The target was a UPF0033 domain-containing protein with the sequence: MSDTYKLECFGLVCPMPVAKTKKELQKMNSGDILIVKGDFGEAAENIKRYVEKHGGEIVKHKVEGDNYYLKIKKL

The starting design was an 81-residue helical minibinder with the sequence: SPEYRRQARVLAGAQEEIEVAEDSDDPRDLRAFIRSAERRKRRARRVIKNMPEMRPYEQQLRDYIDFLSEEKAEIKVKLAQ

Modelled complex:
């Protein structure tokens, strides 16, 4: 059974969304899902780059203005 | 707030420097990050002190300063090894 974790980064500036994503991924097991949402749009690309480099896969990536949603699978 | 976003964009460059330091065993890269982190912390402190329009975001800026202090400490440990 996989678990789903949620991380909200509203009001956070770079690099804090990546820093928090890193901490959440460290708690997770292979196959778990992390959903990250925020409102500083530049962070989404930074999170994606970090995740893909550190054993994760971006399953879904939605951007609407400065708001972003990322669904991340830990590999 | 446009001013918050402007300051956030100035601060956002630290992510790339963190990535370089994470990927490198070269002492020159590690020392460069340590120097840059101190400069960014000083800048953030000046924003808190001197820009009243940023006061609603003071806690976020202080959290950023604390994060840079933690990253700097990690890189100092790596450099000493």
């Amino acid at each position: 059974m996989s678990d789903t974790y949620k991380l909200e980064c509203f009001g956070l500036v770079c690099p804090m969304p990546v820093a928090k994503t890193k901490k959440e991924l460290q708690k997770m097991n292979s196959g778990d899902i992390l959903i990250v949402k925020g409102d500083f749009g530049e962070a989404a690309e930074n999170i994606k780059r970090y995740v893909e480099k550190h054993g994760g896969e971006i399953v879904k990536h939605k951007v609407e203005g400065d708001n972003y949603y990322l669904k991340i699978k830990k590999l | 707030s446009p001013e918050y976003r402007r300051q956030a964009r100035v601060l956002a460059g630290a992510q790339e420097e963190i990535e370089v330091a994470e990927d490198s065993d070269d002492p020159r890269d590690l020392r460069a990050f340590i120097r840059s982190a101190e400069r960014r912390k000083r800048r953030a402190r000046r924003v808190i002190k001197n820009m009243p329009e940023m006061r609603p975001y003071e806690q976020q800026l202080r959290d950023y300063i604390d994060f840079l202090s933690e990253e700097k400490a990690e890189i100092k440990v790596k450099l000493a090894q």

The site centred on a largely nonpolar target loop running from Gly11 to Pro15, with Met16, Val18 and Ala19 on the adjoining helix. The target's Asp39, Phe40 and Glu42 also bordered it, as did Arg49 and several lysines. The binder met this surface with its first, second and fourth helices. No experimental data stand behind the structures or binding outcomes described here; all are predictions. Each design was built from and compared with the best so far, called the working design.

The first design swapped glutamine 60 to tyrosine and tyrosine 64 to threonine, both in the fourth helix. In silico, its affinity was on par with that of the starting design. Tyr60 lay against the target's Val13 and Met16 instead of Gly11, while Thr64 still reached target Pro15. One ring may have compensated for the loss of the other, but neither swap was kept.

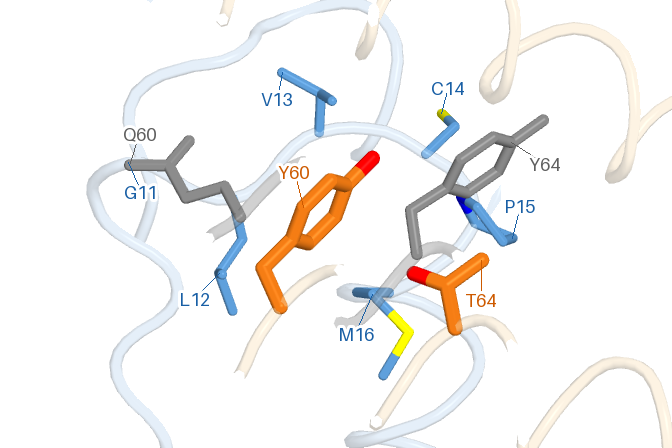
Glutamine 60 to tyrosine and tyrosine 64 to threonine, with old side chains gray, new ones orange and target residues Gly11 to Met16 blue. In every panel, a dashed line is a polar contact in that particular model; the text follows the consensus of the predictions, so the two can differ.

Swapping arginine 9 to glutamine and phenylalanine 67 to lysine was predicted to reduce affinity. Arg9 had formed a salt bridge with target Glu42, and Phe67 had covered the target's Pro15, Met16 and Ala19. No reliable pose emerged, although lysine would seem poorly suited to that nonpolar patch.

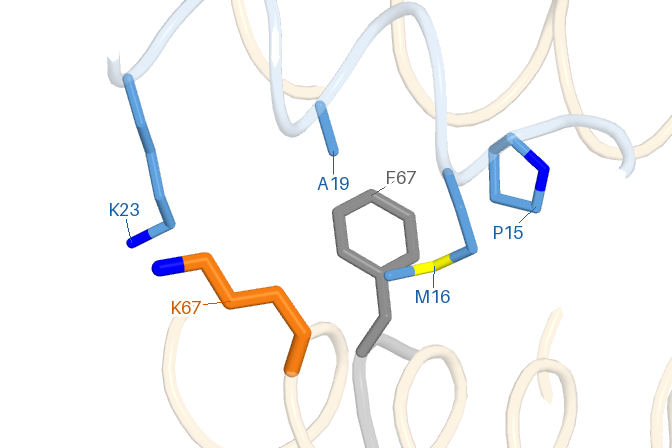
Phenylalanine 67 to lysine, beside target Pro15, Met16, Ala19 and Lys23.

The next design combined arginine 5 to glutamine, alanine 8 to leucine, leucine 11 to arginine and isoleucine 18 to threonine. The computed estimate was that it weakened binding. Arg5 had engaged the target's Asp39 and Asp66, Ala8 its Val13 and Phe40, and Ile18 its Pro15, while Leu11 grazed its Cys14. With the new pose uncertain, no single swap could be blamed.

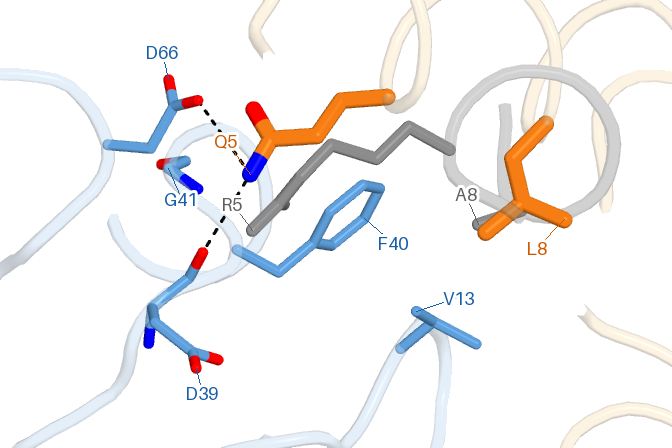
Arginine 5 to glutamine and alanine 8 to leucine, near target Val13, Asp39, Phe40 and Asp66.

With aspartate 23 to glutamate and tyrosine 64 to asparagine, the binder was expected to bind less tightly. Asp23 had paired with target Lys53, and Tyr64 had rested on target Pro15. A small amide may cover proline poorly, but the complex was too uncertain to confirm this.

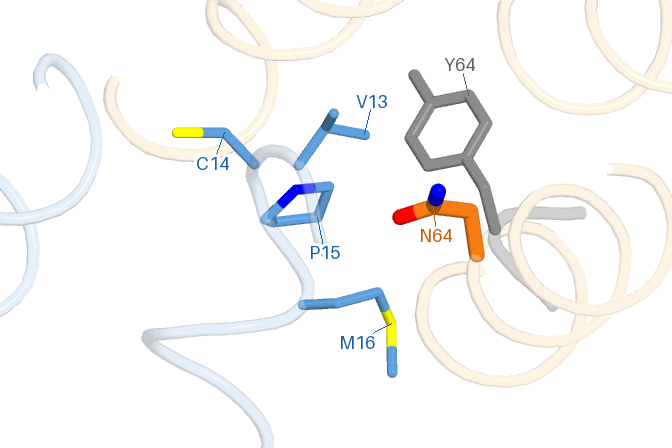
Tyrosine 64 to asparagine, beside target residues Val13 to Met16.

What isoleucine 18 to glutamine and glutamate 22 to leucine did to predicted binding was reduce it. In the second helix, Ile18 had contacted target Pro15, whereas Glu22 only brushed target Lys22. The binder could not be placed with confidence, and the starting design remained the working design.

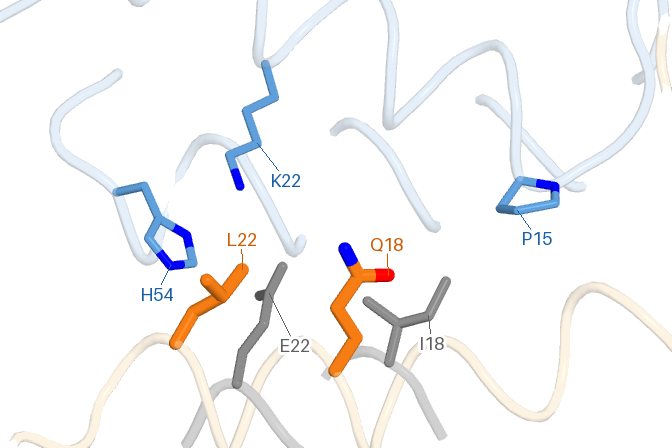
Isoleucine 18 to glutamine and glutamate 22 to leucine, near target Pro15, Lys22 and His54.

Tyrosine 4 to arginine, glutamine 15 to methionine, aspartate 66 to glutamate and lysine 72 to isoleucine came next. In silico, affinity improved greatly, and this became the working design. Tyr4 had hydrogen-bonded to the backbone of target Gly11. In a shifted pose, Arg4 instead engaged both the backbone and the carboxylate of target Asp39, while lying against Val13 and Phe40. Met15 retained the target's Pro15 and Val18 and exchanged Asn46 for Ala19 and Tyr50, surroundings suited to a nonpolar chain.

Binder positions 66 and 72 made no lasting target contact, which suggested, without proving, that Arg4 and Met15 mattered more. Elsewhere, the binder's Gln7 and Leu11 settled onto the target loop, and its Arg5 lost a hydrogen bond and a salt bridge.

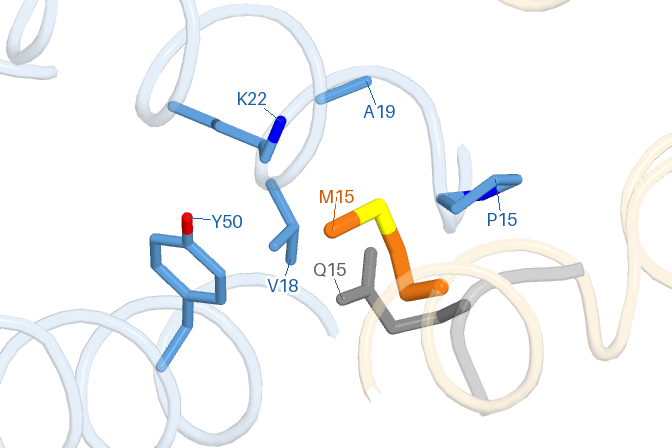
Glutamine 15 to methionine, with the old binder laid onto the new pose, near target Pro15, Val18, Ala19 and Tyr50.

Swapping aspartate 63 to glutamine and glutamate 71 to aspartate was predicted to reduce affinity sharply. Gln63 leaned on target Met16, which Asp63 had scarcely reached, and Asp71 preserved the salt bridges to target Lys22 and Lys23. These local contacts did not explain the decline, though the binder's Gln7 and Leu11 lost their hold on the loop.

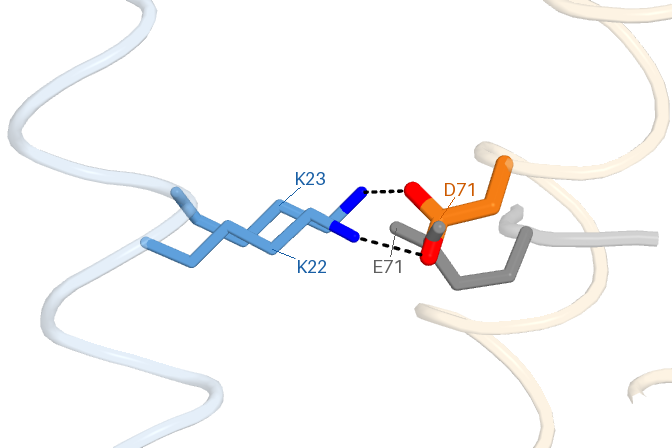
Glutamate 71 to aspartate, beside target Lys22 and Lys23.

For arginine 4 to methionine with glutamate 71 to arginine, the expectation was much weaker binding. No dependable pose was obtained. Methionine could not reproduce the salt bridge from Arg4 to target Asp39, and Arg71 put a positive charge where glutamate had paired with two target lysines, so either swap could have been costly.

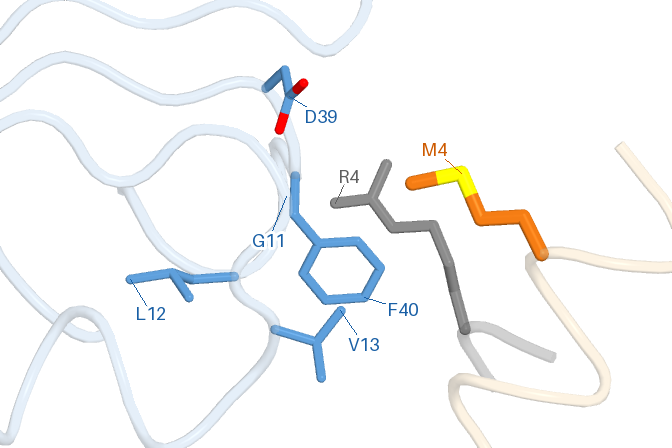
Arginine 4 to methionine, near target Val13, Asp39 and Phe40.

With isoleucine 18 to threonine and tyrosine 64 to phenylalanine, the binder was expected to bind far less tightly. Position 18 lost only a marginal contact with target Lys22, and Phe64 covered target Pro15 and Met16 as tyrosine had. The first helix lost several loop contacts and gained one, but the size of the decline had no clear explanation.

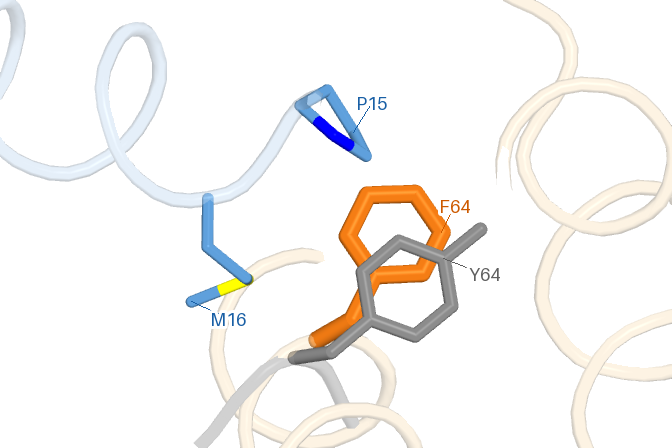
Tyrosine 64 to phenylalanine, beside target Pro15 and Met16.

The effect of leucine 11 to methionine and valine 20 to phenylalanine on modelled binding was a large improvement, and both were carried forward. Met11 lay on the target's Cys14 and Pro15, as leucine had, while position 20 made no persistent target contact before or after. Binder Glu22 gained a hydrogen bond to target His54 and Phe67 reached target Pro15, although binder Met15 and Glu19 lost some contacts. Flexible methionine may have fitted the loop better, but its contribution was not isolated.

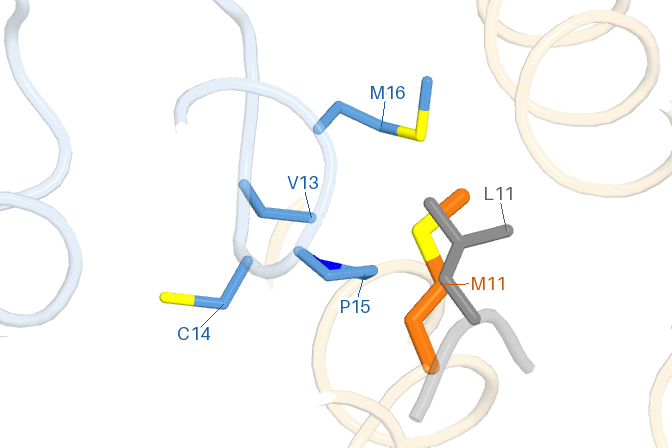
Leucine 11 to methionine, beside target residues Val13 to Met16.

Arginine 6 to phenylalanine and methionine 15 to tyrosine followed. In silico, affinity improved, and both swaps entered the working design. Neither residue at position 6 steadily touched the target. Tyr15 kept the target's Val18 and Asn46 and traded Pro15 for Tyr50, while binder Met11 extended to target Val13. An aromatic ring with a polar tip plausibly suited this mixed surface.

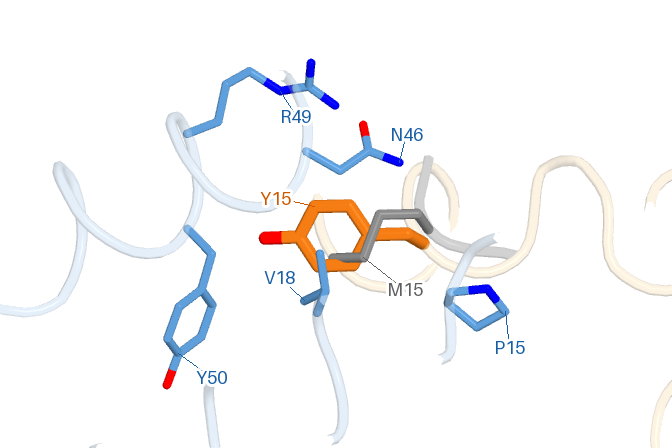
Methionine 15 to tyrosine, near target Pro15, Val18, Asn46 and Tyr50.

Swapping tyrosine 15 to phenylalanine and glutamate 19 to tyrosine was predicted to preserve affinity. Phe15 held the target's Val18 and Asn46 but met Arg49 in place of Tyr50. Tyr19 replaced a salt bridge to target Arg49 with packing against Arg49 and Lys53, and the binder's Glu16 and Glu22 formed salt bridges to those two residues. The exchanges may have balanced, and the working design was unchanged.

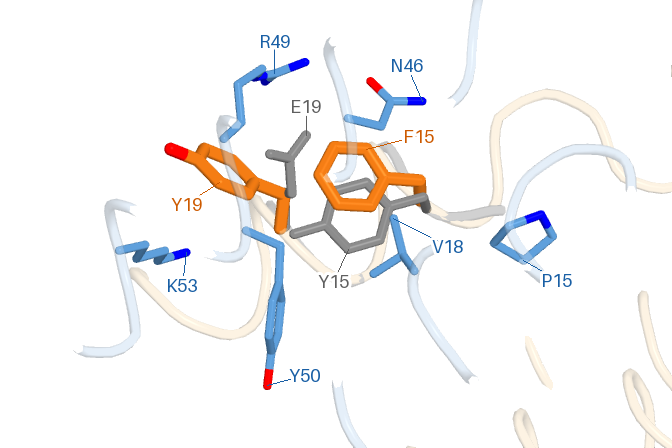
Tyrosine 15 to phenylalanine and glutamate 19 to tyrosine, near target Val18, Asn46, Arg49, Tyr50 and Lys53.

For methionine 11 to phenylalanine with glutamate 22 to phenylalanine, the computed estimate was weaker binding. Phe11 covered the target's Val13 to Pro15 but, unlike methionine, missed Met16. Phe22 lay against target Lys22 and Tyr50, giving up the hydrogen bond to His54. Binder Arg4 also left target Asp39 for Glu42 and Asp66, so the added bulk may have disturbed the wider fit.

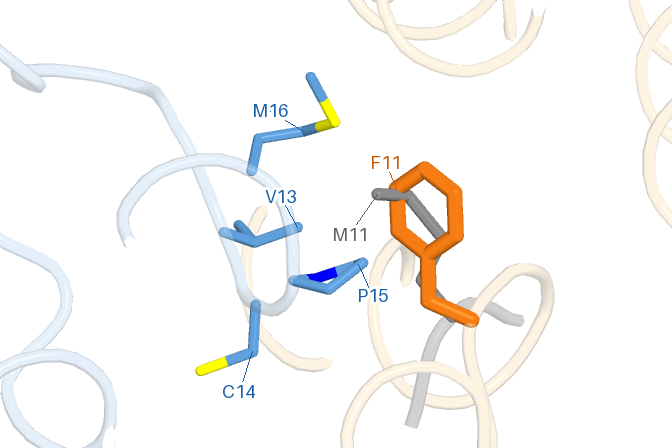
Methionine 11 to phenylalanine, beside target residues Val13 to Met16.

With alanine 14 to glycine and glutamate 16 to lysine, the binder was expected to bind much less tightly. Ala14 had rested on target Pro15, and Glu16 had sat near the like charge of target Glu42; neither replacement made a stable contact. The pose moved, and binder Tyr15 lost its packing. Any relief of repulsion was apparently outweighed, perhaps because glycine removed a methyl group and loosened the second helix.

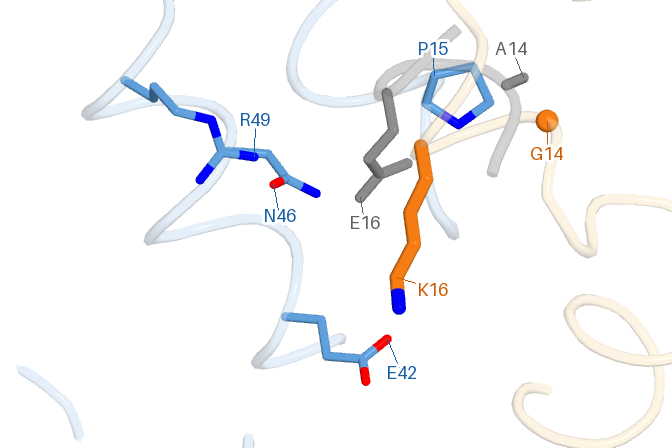
Alanine 14 to glycine and glutamate 16 to lysine, near target Pro15, Glu42, Asn46 and Arg49.

What glutamate 22 to serine and tyrosine 64 to isoleucine did to predicted binding was reduce it greatly. The shorter Ser22 lost the hydrogen bond to target His54, which passed to binder Asp23. Ile64 still touched target Pro15 and Met16, but the binder's Ala8 and Met11 lost contacts nearby, suggesting a poorer seat on the loop.

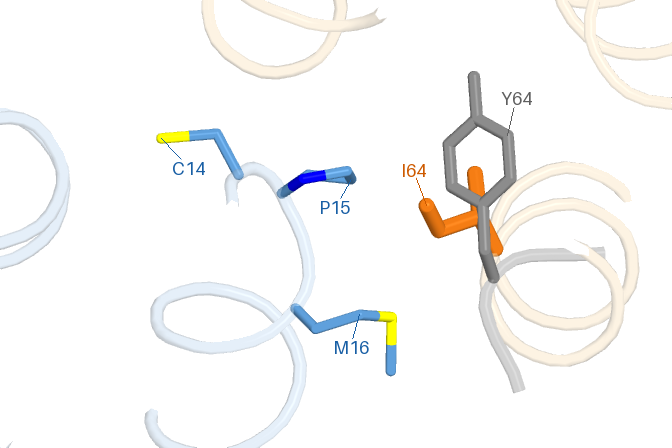
Tyrosine 64 to isoleucine, beside target Cys14, Pro15 and Met16.

Another design paired glutamate 19 to arginine with glutamate 71 to tyrosine. In silico, its affinity declined steeply. Arg19 turned a salt bridge with target Arg49 into an encounter between like charges, and Tyr71 offered target Lys22 a hydrogen bond in place of a salt bridge. Both probably eroded the charge match with this basic surface.

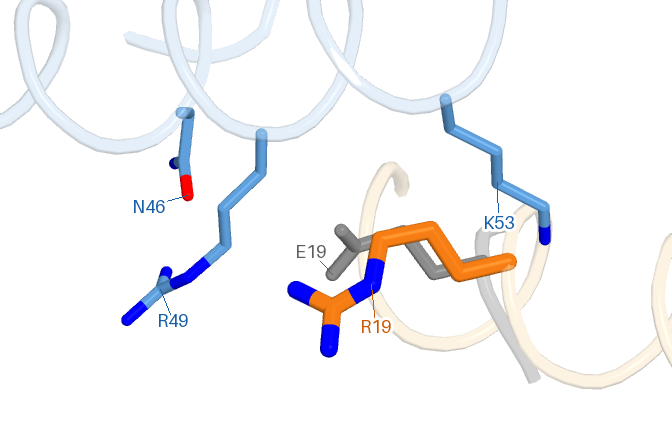
Glutamate 19 to arginine, near target Asn46, Arg49 and Lys53.

Swapping alanine 14 to threonine and aspartate 23 to tryptophan was predicted to reduce affinity greatly. The contact from Ala14 to target Pro15 and the salt bridge from Asp23 to target Lys53 both disappeared as the binder shifted. Branched threonine may have fitted poorly where alanine sat, and tryptophan supplied no charge for the lysine.

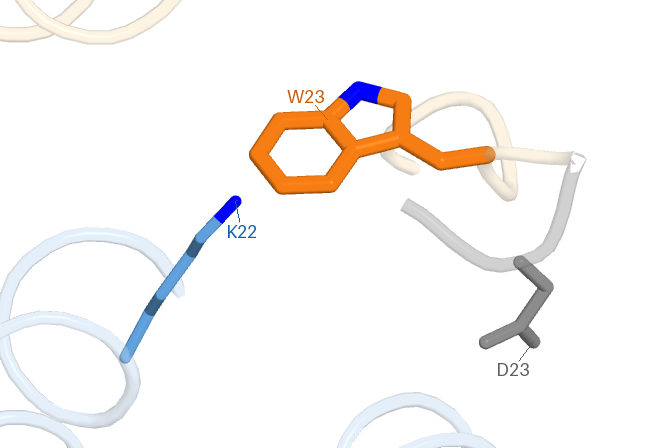
Aspartate 23 to tryptophan, with the old binder laid onto the new pose and target Lys22 drawn.

For tyrosine 15 to serine with glutamine 60 to leucine, the expectation was weaker binding. Ser15 only skimmed the target, whereas tyrosine had covered its Val18, Asn46 and Tyr50. Leu60 still lay against target Leu12 and Met16 but lacked glutamine's hydrogen bonds to the backbone of Gly11 and Val13. Either loss could have contributed, and neither swap was kept.

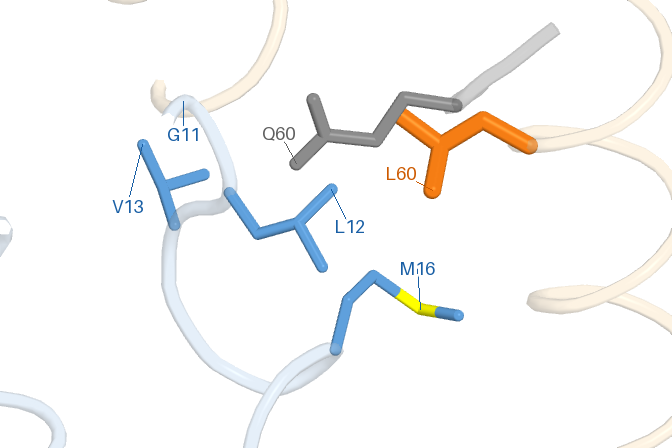
Glutamine 60 to leucine, beside target Gly11, Leu12, Val13 and Met16.

The best design overall therefore carried Arg4, Phe6, Met11, Tyr15, Phe20, Glu66 and Ile72. It had a confidently modelled interface and was predicted to bind far better than the starting design.

Its sequence was: SPERRFQARVMAGAYEEIEFAEDSDDPRDLRAFIRSAERRKRRARRVIKNMPEMRPYEQQLRDYIEFLSEEIAEIKVKLAQ

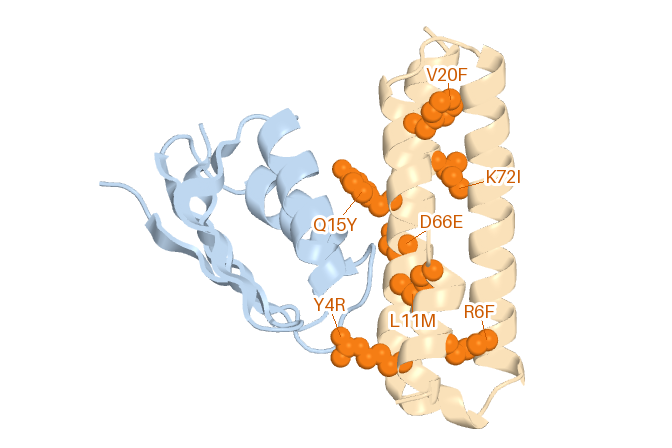
The whole final complex, with the target pale blue, the binder pale orange and side chains that differ from the start as orange spheres.

Because swaps always came in groups, the preferences of individual positions remained inferences. The predictions favored close nonpolar coverage of the target from Val13 to Met16, provided by small alanines at binder positions 8 and 14, a flexible methionine at 11, and the rings of Tyr64 and Phe67. They also favored an aromatic residue at 15 against the target's Val18 and Asn46, and a glutamine at 60 able to hydrogen-bond to the loop backbone.

Around this core, the predictions favored arginine at binder position 4 for target Asp39, glutamate at 22 for target His54, and acidic residues at 19, 23, 70, 71 and 74 facing the target's Arg49, Lys53, Lys23 and Lys22, although tyrosine was tolerated at 19 in one design. The changes to avoid, on the same computed evidence, were positive charge at binder positions 19, 67 or 71, a small polar residue at 15, and replacement of Ala14, Glu22 or Glu71. Replacing Tyr64 was similarly risky, having been tolerated only alongside a new tyrosine at position 60.